Engineer: A phenylalanine sits on a loop of our target, in a site otherwise made mostly of charged and polar residues. The target is a ToxN/AbiQ family toxin from a type III toxin-antitoxin system of Pseudomonadota.

Its sequence is: MQLKKLDNSFYSDNTHLNEALDNHDGNWAKGKVRGYGIVIISINNLSFAVPLRSNIRHKSSYITVKSIQGGFEGKGLDFTKALLITDEKYVSNLPFKISSGEHKKLANKEHFITSKFEKYVAKYIVAVEKSDSNILQSSNYRFSTLCNYHSELGLK

The starting design is a 66-residue minibinder: SSELNSLATQLERPGLTREQADAINDRMIPILEARGYEKEAKIARDARESGQRQDYAYAVDAVRKL

A model of the two together, with the target as the first chain:
């Protein structure tokens, strides 16, 4: 699984994304637009950029550097901040550097990570279909970027 | 404390802009630090850096548990 970056065109074309990292009230944060790595995960004919994020505090993730302090999960892929990629031009091939230990945590894990992310999205879809406020207001879904993609996910 | 609880209540309001949330949080952080609540202060500082509503919710929860 390779870490990539989003191309700057993604940010200029996608200005109004709720709950997205570095997007505040429709404005992308300057000076940090290229500040994080992503992996591309394809499910159900949709491609998602899933960001590598520090200070994850929830289980809807794949952790590559575990926290030694209580209350943190660590650094990893944050499924709750996934961004839909509608065009390959939005993905840059510029390298995003990670440690050799992080590379090892990602090595040969593509199927596992994809399956875990697919389950995250599937649970969201079912929760929206059933109007399950317990799930939708939970820490794993309350601030999910999936709220931006109801049409693409086949939701009302 | 009543001031921390009041700030947490303000930060919990729906519809805050990043600027409004940052302003409330910037009042919370020095109080947390001065009282030795280092774990809670780090949560609030991390929220300040990210600006994410999710992370500000963690800061509110941390203050509520004091």
């Amino acid at each position: 699984m390779q870490l990539k970056k989003l191309d700057n065109s993604f940010y200029s074309d996608n200005t109004h994304l709720n709950e997205a990292l570095d997007n505040h009230d429709g404005n992308w944060a300057k000076g940090k637009v290229r500040g994080y790595g992503i992996v591309i995960i394809s499910i159900n004919n949709l491609s998602f950029a899933v960001p590598l994020r520090s200070n994850i505090r929830h289980k809807s993730s794949y952790i590559t550097v575990k926290s030694i302090q209580g209350g943190f999960e660590g650094k990893g892929l944050d499924f709750t901040k996934a961004l839909l990629i509608t065009d390959e031009k939005y993905v840059s091939n510029l390298p995003f550097k990670i440690s050799s230990g992080e590379h090892k945590k990602l090595a040969n894990k593509e199927h596992f990570i994809t399956s875990k992310f697919e389950k995250y999205v599937a649970k969201y879809i079912v929760a929206v279909e059933k109007s399950d406020s317990n799930i939708l207001q939970s820490s794993n879904y309350r601030f999910s970027t999936l709220c931006n993609y109801h049409s693409e996910l086949g939701l009302k | 404390s009543s001031e921390l609880n009041s700030l947490a209540t303000q930060l919990e309001r729906p519809g805050l802009t990043r600027e409004q949330a940052d302003a409330i949080n910037d009042r919370m952080i020095p109080i947390l630090e001065a009282r030795g609540y280092e774990k809670e202060a780090k949560i609030a500082r991390d929220a300040r850096e990210s600006g994410q509503r999710q992370d500000y919710a963690y800061a509110v929860d941390a203050v509520r548990k004091l």

Analyst: That residue is the target's Phe143, and the binder's fourth helix rests against it. All the structures and binding effects we discuss are computed, and none is measured.

Engineer: On that helix, binder Gln54 touches target Phe143 and hydrogen-bonds to target Arg53, which also forms a salt bridge with binder Asp55. Does Gln54Arg/Asp55Gln lose or gain affinity against the start, our reference?

Analyst: It loses a great deal of predicted affinity, and has no reliable pose. Removing both partners of target Arg53 while adding a positive charge nearby may be the cause.

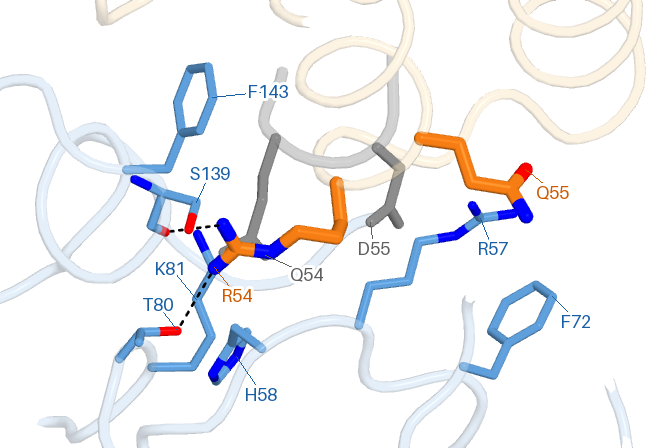
Gln54Arg/Asp55Gln near target Arg57, His58 and Phe143, with old side chains gray, new ones orange and target residues blue. In every panel, a dashed line is a polar contact in that particular model; the text goes by what most predictions agree on, which may be fewer bonds.

Engineer: Binder Ile43, on helix 3, lies against target Arg57. Say whether Ile43Tyr/Gln54Arg raises binding.

Analyst: It doesn't; it lowers predicted binding. The binder's placement is uncertain, so contacts can't explain the loss.

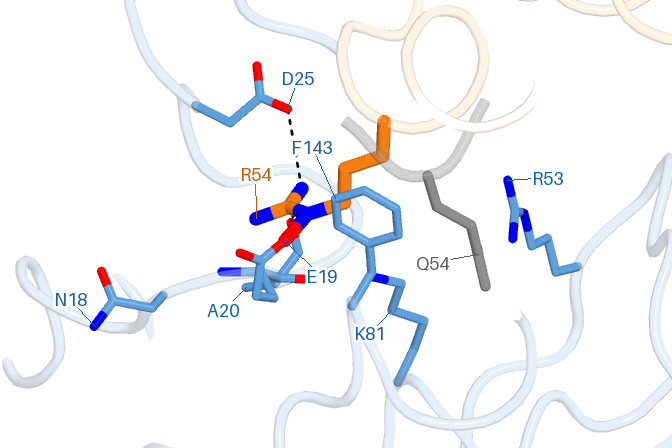
Gln54Arg with target Glu19, Arg53, Lys81 and Phe143.

Engineer: Binder Tyr58, on helix 4, also rests on target Arg57. Imagine changing it along with the salt-bridging aspartate, as Asp55Gln/Tyr58Glu. How would affinity compare?

Analyst: It is predicted to be lower than the reference's, with no dependable pose. Giving up a salt bridge and an aromatic contact together may be more than this interface can bear.

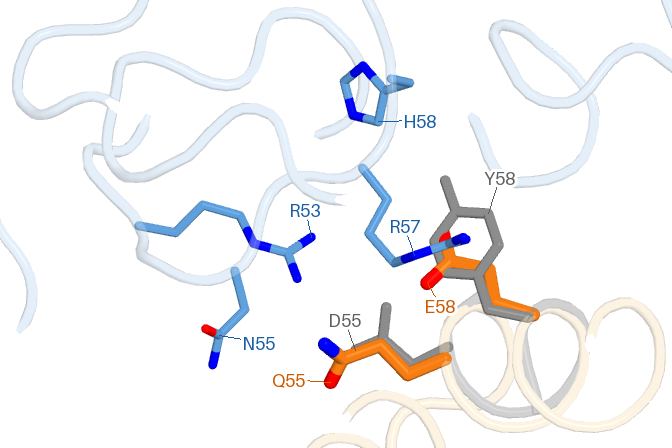
Asp55Gln/Tyr58Glu with target Arg53, Asn55, Arg57 and His58.

Engineer: On helix 3, binder Glu49 has no lasting contact and Ser50 only grazes target His24. Does Glu49His/Ser50Lys lose or gain?

Analyst: Neither, by prediction. The histidine brushes target Lys32, and the new lysine hydrogen-bonds to the backbone of target Ser54 and Asn55. But it sits near the positive target Arg53, and binder Asp46 loses its salt bridge to target Arg57, so the effects may cancel. The reference stays.

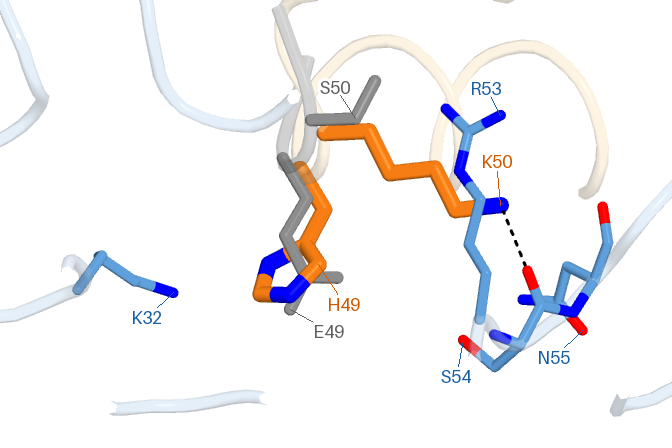
Glu49His/Ser50Lys with target Lys32, Arg53, Ser54 and Asn55.

Engineer: Binder Gln52, in the loop before helix 4, touches target Leu21 and hydrogen-bonds to the backbone of target Ala20. Say whether Gln52Glu/Gln54Arg raises binding.

Analyst: It does in the predictions, and this variant becomes the reference. Binder Glu52 takes over the salt bridge to target Arg53 from binder Asp55. Binder Arg54 lies against target His58, Thr80 and Phe143, hydrogen-bonding to the first two, although target Lys81 is close. Since Gln54Arg also appears in two losing variants, it may need Glu52 to offset the surrounding positive charge.

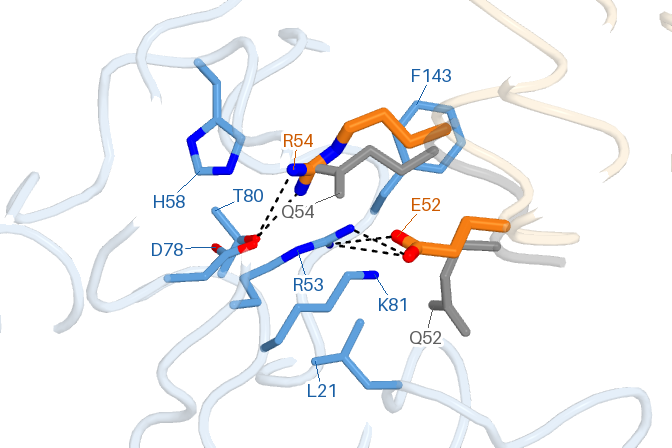
Gln52Glu/Gln54Arg with target Leu21, Arg53, His58, Thr80 and Phe143.

Engineer: Imagine Asp46Glu/Arg54Tyr, which replaces that arginine and lengthens the helix 3 acid paired with target Arg57. How would affinity compare?

Analyst: Predicted affinity is roughly unchanged, so neither mutation is kept. Binder Glu46 holds the salt bridge and reaches target Gln69 and Phe72. The tyrosine lies against target Arg57, His58, Ser139 and Phe143, while binder Glu52 loses its salt bridge. A large ring may replace much of arginine's packing.

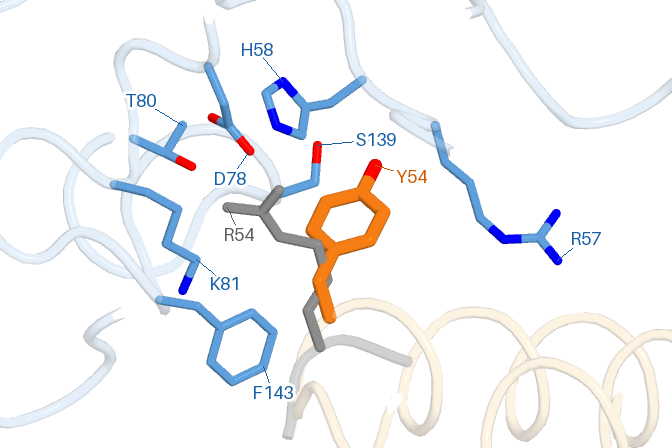
Arg54Tyr with target Arg57, His58, Ser139 and Phe143.

Engineer: Binder Thr17, in a loop, touches target Asp25. Does Thr17Asn/Arg54Asn lose or gain affinity?

Analyst: It is predicted to lose heavily, and no clear pose emerges. Asparagine is probably too short to span the arginine's contacts, though the loop mutation may contribute.

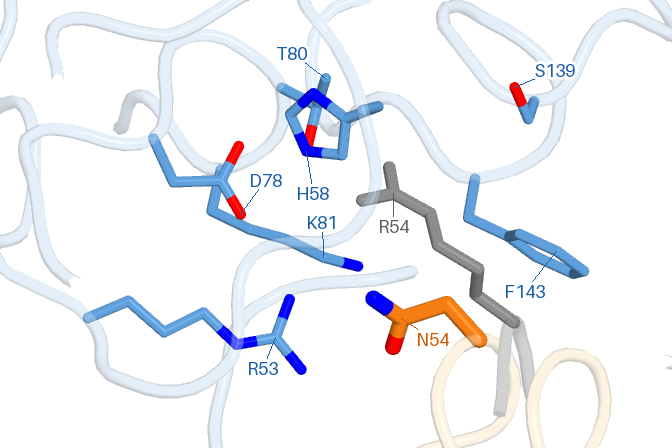
Arg54Asn with target His58, Thr80 and Phe143.

Engineer: Binder Ile43 now only skims target Arg57. Say whether Ile43Trp/Arg54Gln raises binding.

Analyst: It doesn't; modelled binding falls. The tryptophan meets target Arg57 and Phe72, and the glutamine returns to target Arg53 and Phe143. The contacts with target His58 and Thr80 go, as does binder Glu52's salt bridge, which probably outweighs the added packing.

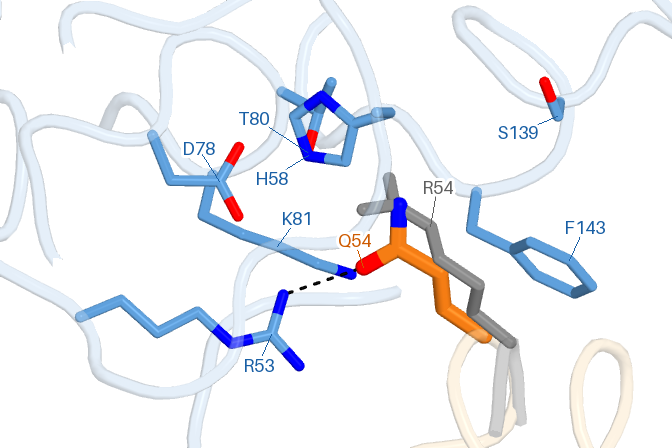
Arg54Gln with target Arg53, His58, Thr80 and Phe143.

Engineer: The binder's own Arg53, on helix 4, forms a salt bridge with target Glu19 and rests on target Phe143. Binder Lys42, on helix 3, hardly reaches target Gln69. How would a Lys42His/Arg53Lys version compare?

Analyst: Its expected affinity is far lower, with no trustworthy pose. Lysine keeps the charge, so arginine's reach and flat guanidinium group may matter, but the histidine's effect can't be separated.

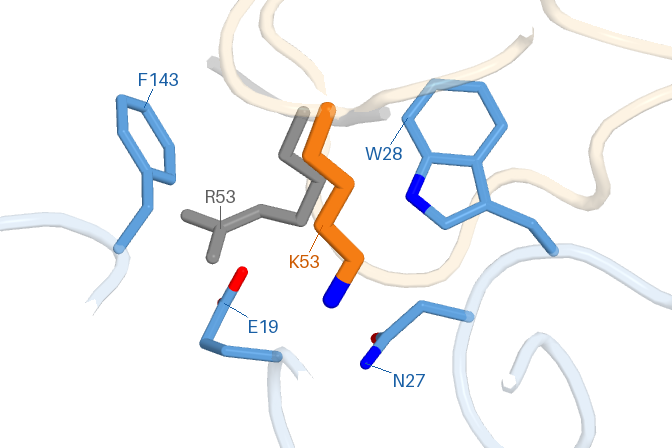
Arg53Lys with target Glu19, Asn27, Trp28 and Phe143.

Engineer: Back at the binder's lightly engaged Ile43 and far-reaching Arg54, does Ile43Trp/Arg54Thr lose or gain?

Analyst: It loses much of its predicted affinity and can't be placed with confidence. The same tryptophan fares less badly alongside glutamine, suggesting that short, branched threonine suits binder position 54 poorly.

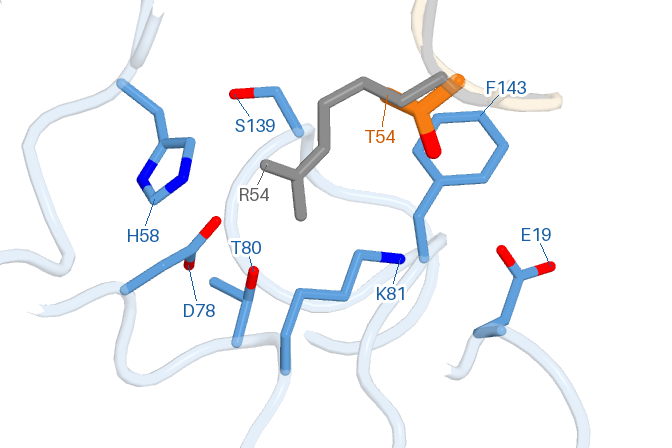
Arg54Thr laid onto the earlier design's pose, with target His58, Thr80 and Phe143.

Engineer: Binder Arg18, on helix 2, lies against target His24 and hydrogen-bonds to it. Its backbone bonds to target Asp25, which binder Thr17 also touches. Say whether Thr17His/Arg18Ser raises binding.

Analyst: It doesn't; computed binding drops. Both new residues contact target Asp25, the serine through hydrogen bonds, but the arginine's hold on target His24 is gone, which is the likely cost.

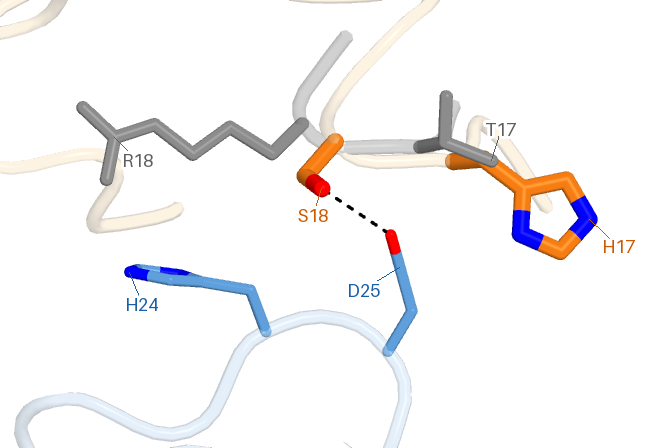
Thr17His/Arg18Ser with target His24 and Asp25.

Engineer: In this reference, binder Asp55 has no steady partner, and Tyr58 still rests on target Arg57. Imagine Asp55Gln/Tyr58Glu here. How would affinity compare?

Analyst: It is predicted to be far higher, making this the new reference. Binder Gln55 hydrogen-bonds to the backbone of target Asn55, and binder Glu58 adds a salt bridge to its packing against target Arg57. Binder Lys42 and Ile43 also engage target Asn55 and Arg57, respectively. The same pair hurts the starting design. Plausibly, with binder Glu52 now serving target Arg53, the aspartate has become free to change.

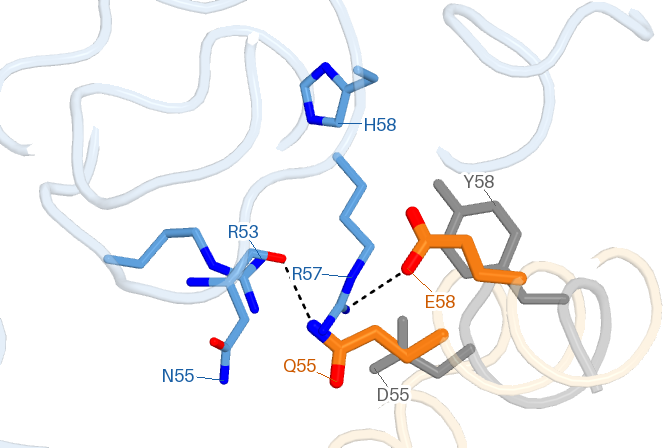
Asp55Gln/Tyr58Glu with target Arg53, Asn55, Arg57 and His58.

Engineer: So binder Ile43 is back on target Arg57. Binder Arg54 now touches target His58, Thr80 and Phe143, hydrogen-bonding to Thr80 and the backbone of target Ser139. Does Ile43Leu/Arg54Ser lose or gain?

Analyst: The predicted loss is large, and the pose is unresolved. Leucine is the milder substitution, so I suspect serine's lack of reach, though this variant doesn't isolate it.

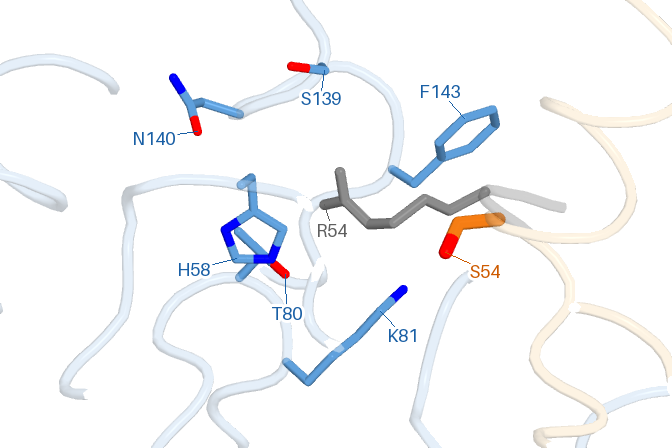
Arg54Ser with target His58, Thr80, Ser139 and Phe143.

Engineer: Binder Arg53 holds target Glu19 and Phe143 but sits near the like-charged target Arg142. Binder Gln55 bonds to the target's backbone. Say whether Arg53Phe/Gln55Asp raises binding.

Analyst: It doesn't; predicted binding falls sharply, leaving no convincing pose. Phenylalanine can't form the salt bridge, and aspartate can't donate a hydrogen bond as glutamine can. Either might outweigh any relief from repulsion.

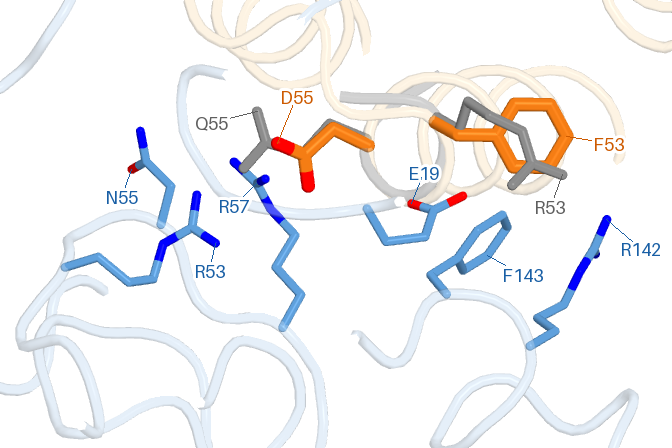
Arg53Phe/Gln55Asp laid onto the earlier design's pose, with target Glu19, Asn55, Arg142 and Phe143.

Engineer: Imagine Arg54Ser/Glu58Tyr, changing the binder's partners for target Thr80 and Arg57. How would that compare?

Analyst: Modelled affinity is far below the reference's. Serine keeps only the contact with target Phe143, and tyrosine touches target Arg57 without a salt bridge. Binder Lys42 also loses its bond to target Asn55. The missing polar contacts probably add up.

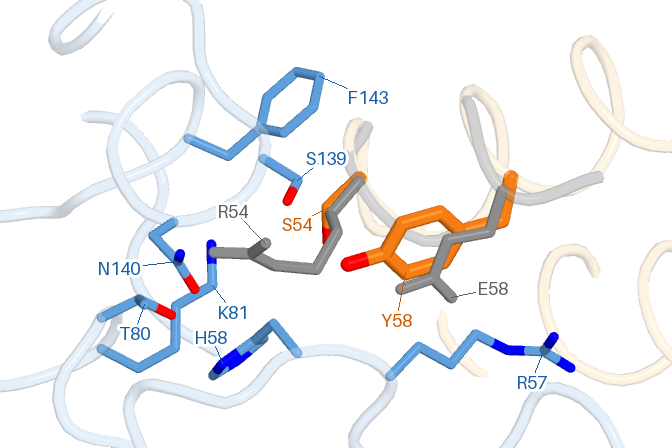
Arg54Ser/Glu58Tyr with target Arg57, His58, Thr80 and Phe143.

Engineer: Arg18Met/Glu58Ile replaces the binder residues bonded to target His24 and Arg57. Does it lose or gain?

Analyst: It is expected to lose a lot of affinity. There is no reliable pose to inspect, but nonpolar side chains presumably can't replace that hydrogen bond and salt bridge.

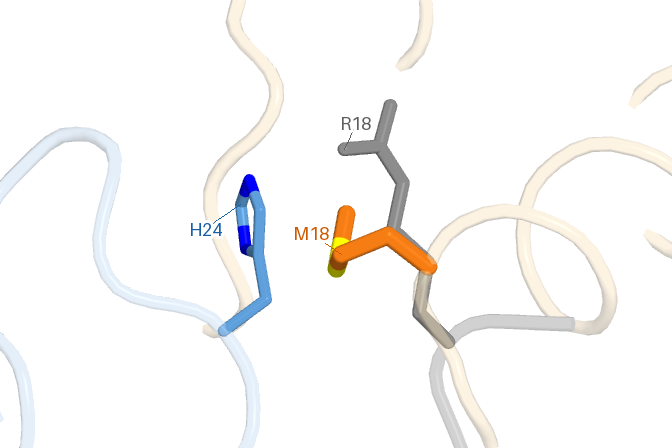
Arg18Met with target His24.

Engineer: Say whether Arg54Ser/Gln55Asp, at the binder residues that reach target Thr80 and Asn55, raises binding.

Analyst: It doesn't; the prediction is much weaker binding. Serine again touches only target Phe143. Binder Asp55 regains its salt bridge to target Arg53, but binder Glu52 loses its own, so the extra acid seems to offer little compensation.

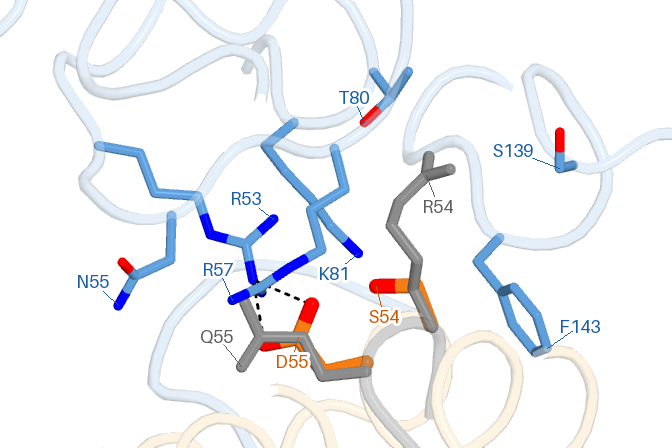
Arg54Ser/Gln55Asp with target Arg53, Asn55, Thr80 and Phe143.

Engineer: Imagine Arg54Asp/Gln55Asp at those same positions. How would affinity compare?

Analyst: It is predicted to be lower than the reference's, though by less than with serine. Binder Asp54 touches target Phe143 and forms salt bridges with target Arg53 and Lys81, despite target Asp78 nearby. Binder Asp55 also pairs with target Arg53. Charge pairing may partly make up for the lost reach.

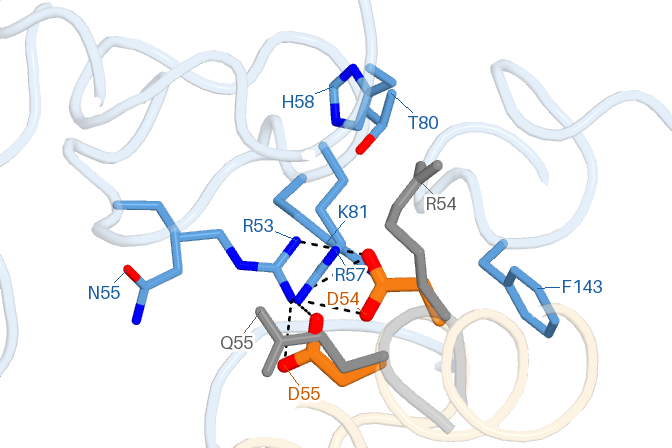
Arg54Asp/Gln55Asp with target Arg53, Asn55, Lys81 and Phe143.

Engineer: Binder Asp46 hydrogen-bonds to target Asn55 and pairs with target Arg57, while binder Arg18 holds target His24. Does Arg18Met/Asp46Glu lose or gain?

Analyst: It loses predicted affinity. Methionine scarcely meets target His24. Glutamate keeps the salt bridge, but neither it nor binder Lys42 hydrogen-bonds to target Asn55. Lost bonds at either patch could be responsible.

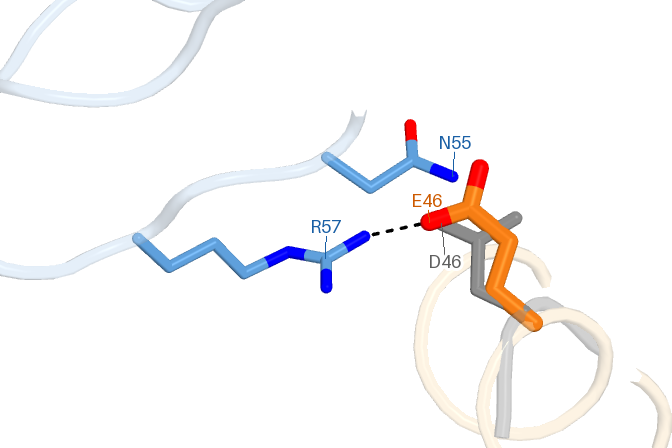
Asp46Glu with target Asn55 and Arg57.

Engineer: Which design comes out best overall?

Analyst: The one carrying Gln52Glu/Gln54Arg/Asp55Gln/Tyr58Glu. It is predicted to bind far better than the start, and its interface is modelled with confidence.

Its sequence is: SSELNSLATQLERPGLTREQADAINDRMIPILEARGYEKEAKIARDARESGERRQYAEAVDAVRKL

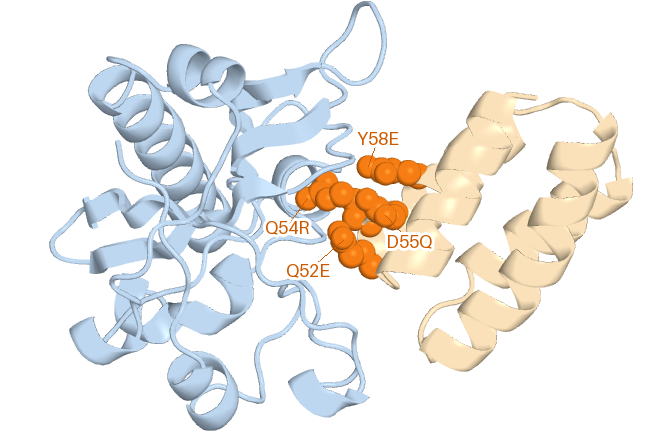
The whole final complex, with the target pale blue, the binder pale orange and side chains that differ from the start as orange spheres.

Engineer: What does this target want from a binder?

Analyst: The predictions favor acids facing the target's Arg53 and Arg57: binder Glu52 for the first, and binder Asp46 and Glu58 for the second. Around target Phe143 they favor long side chains, with binder Arg53 reaching target Glu19 and binder Arg54 reaching target His58, Thr80 and Ser139. Tyrosine is tolerated at binder position 54, at least alongside Asp46Glu. They also favor hydrogen bonds from binder Arg18 to target His24, and from binder Lys42, Asp46 and Gln55 to target Asn55.

They disfavor variants that shorten binder Arg54 or replace binder Arg53 or Arg18, and those that remove binder Asp55 before another acid serves target Arg53. All these mutations come in pairs, so preferences at single positions are largely inferred, and the same pair can lower or raise predicted binding depending on its neighbors.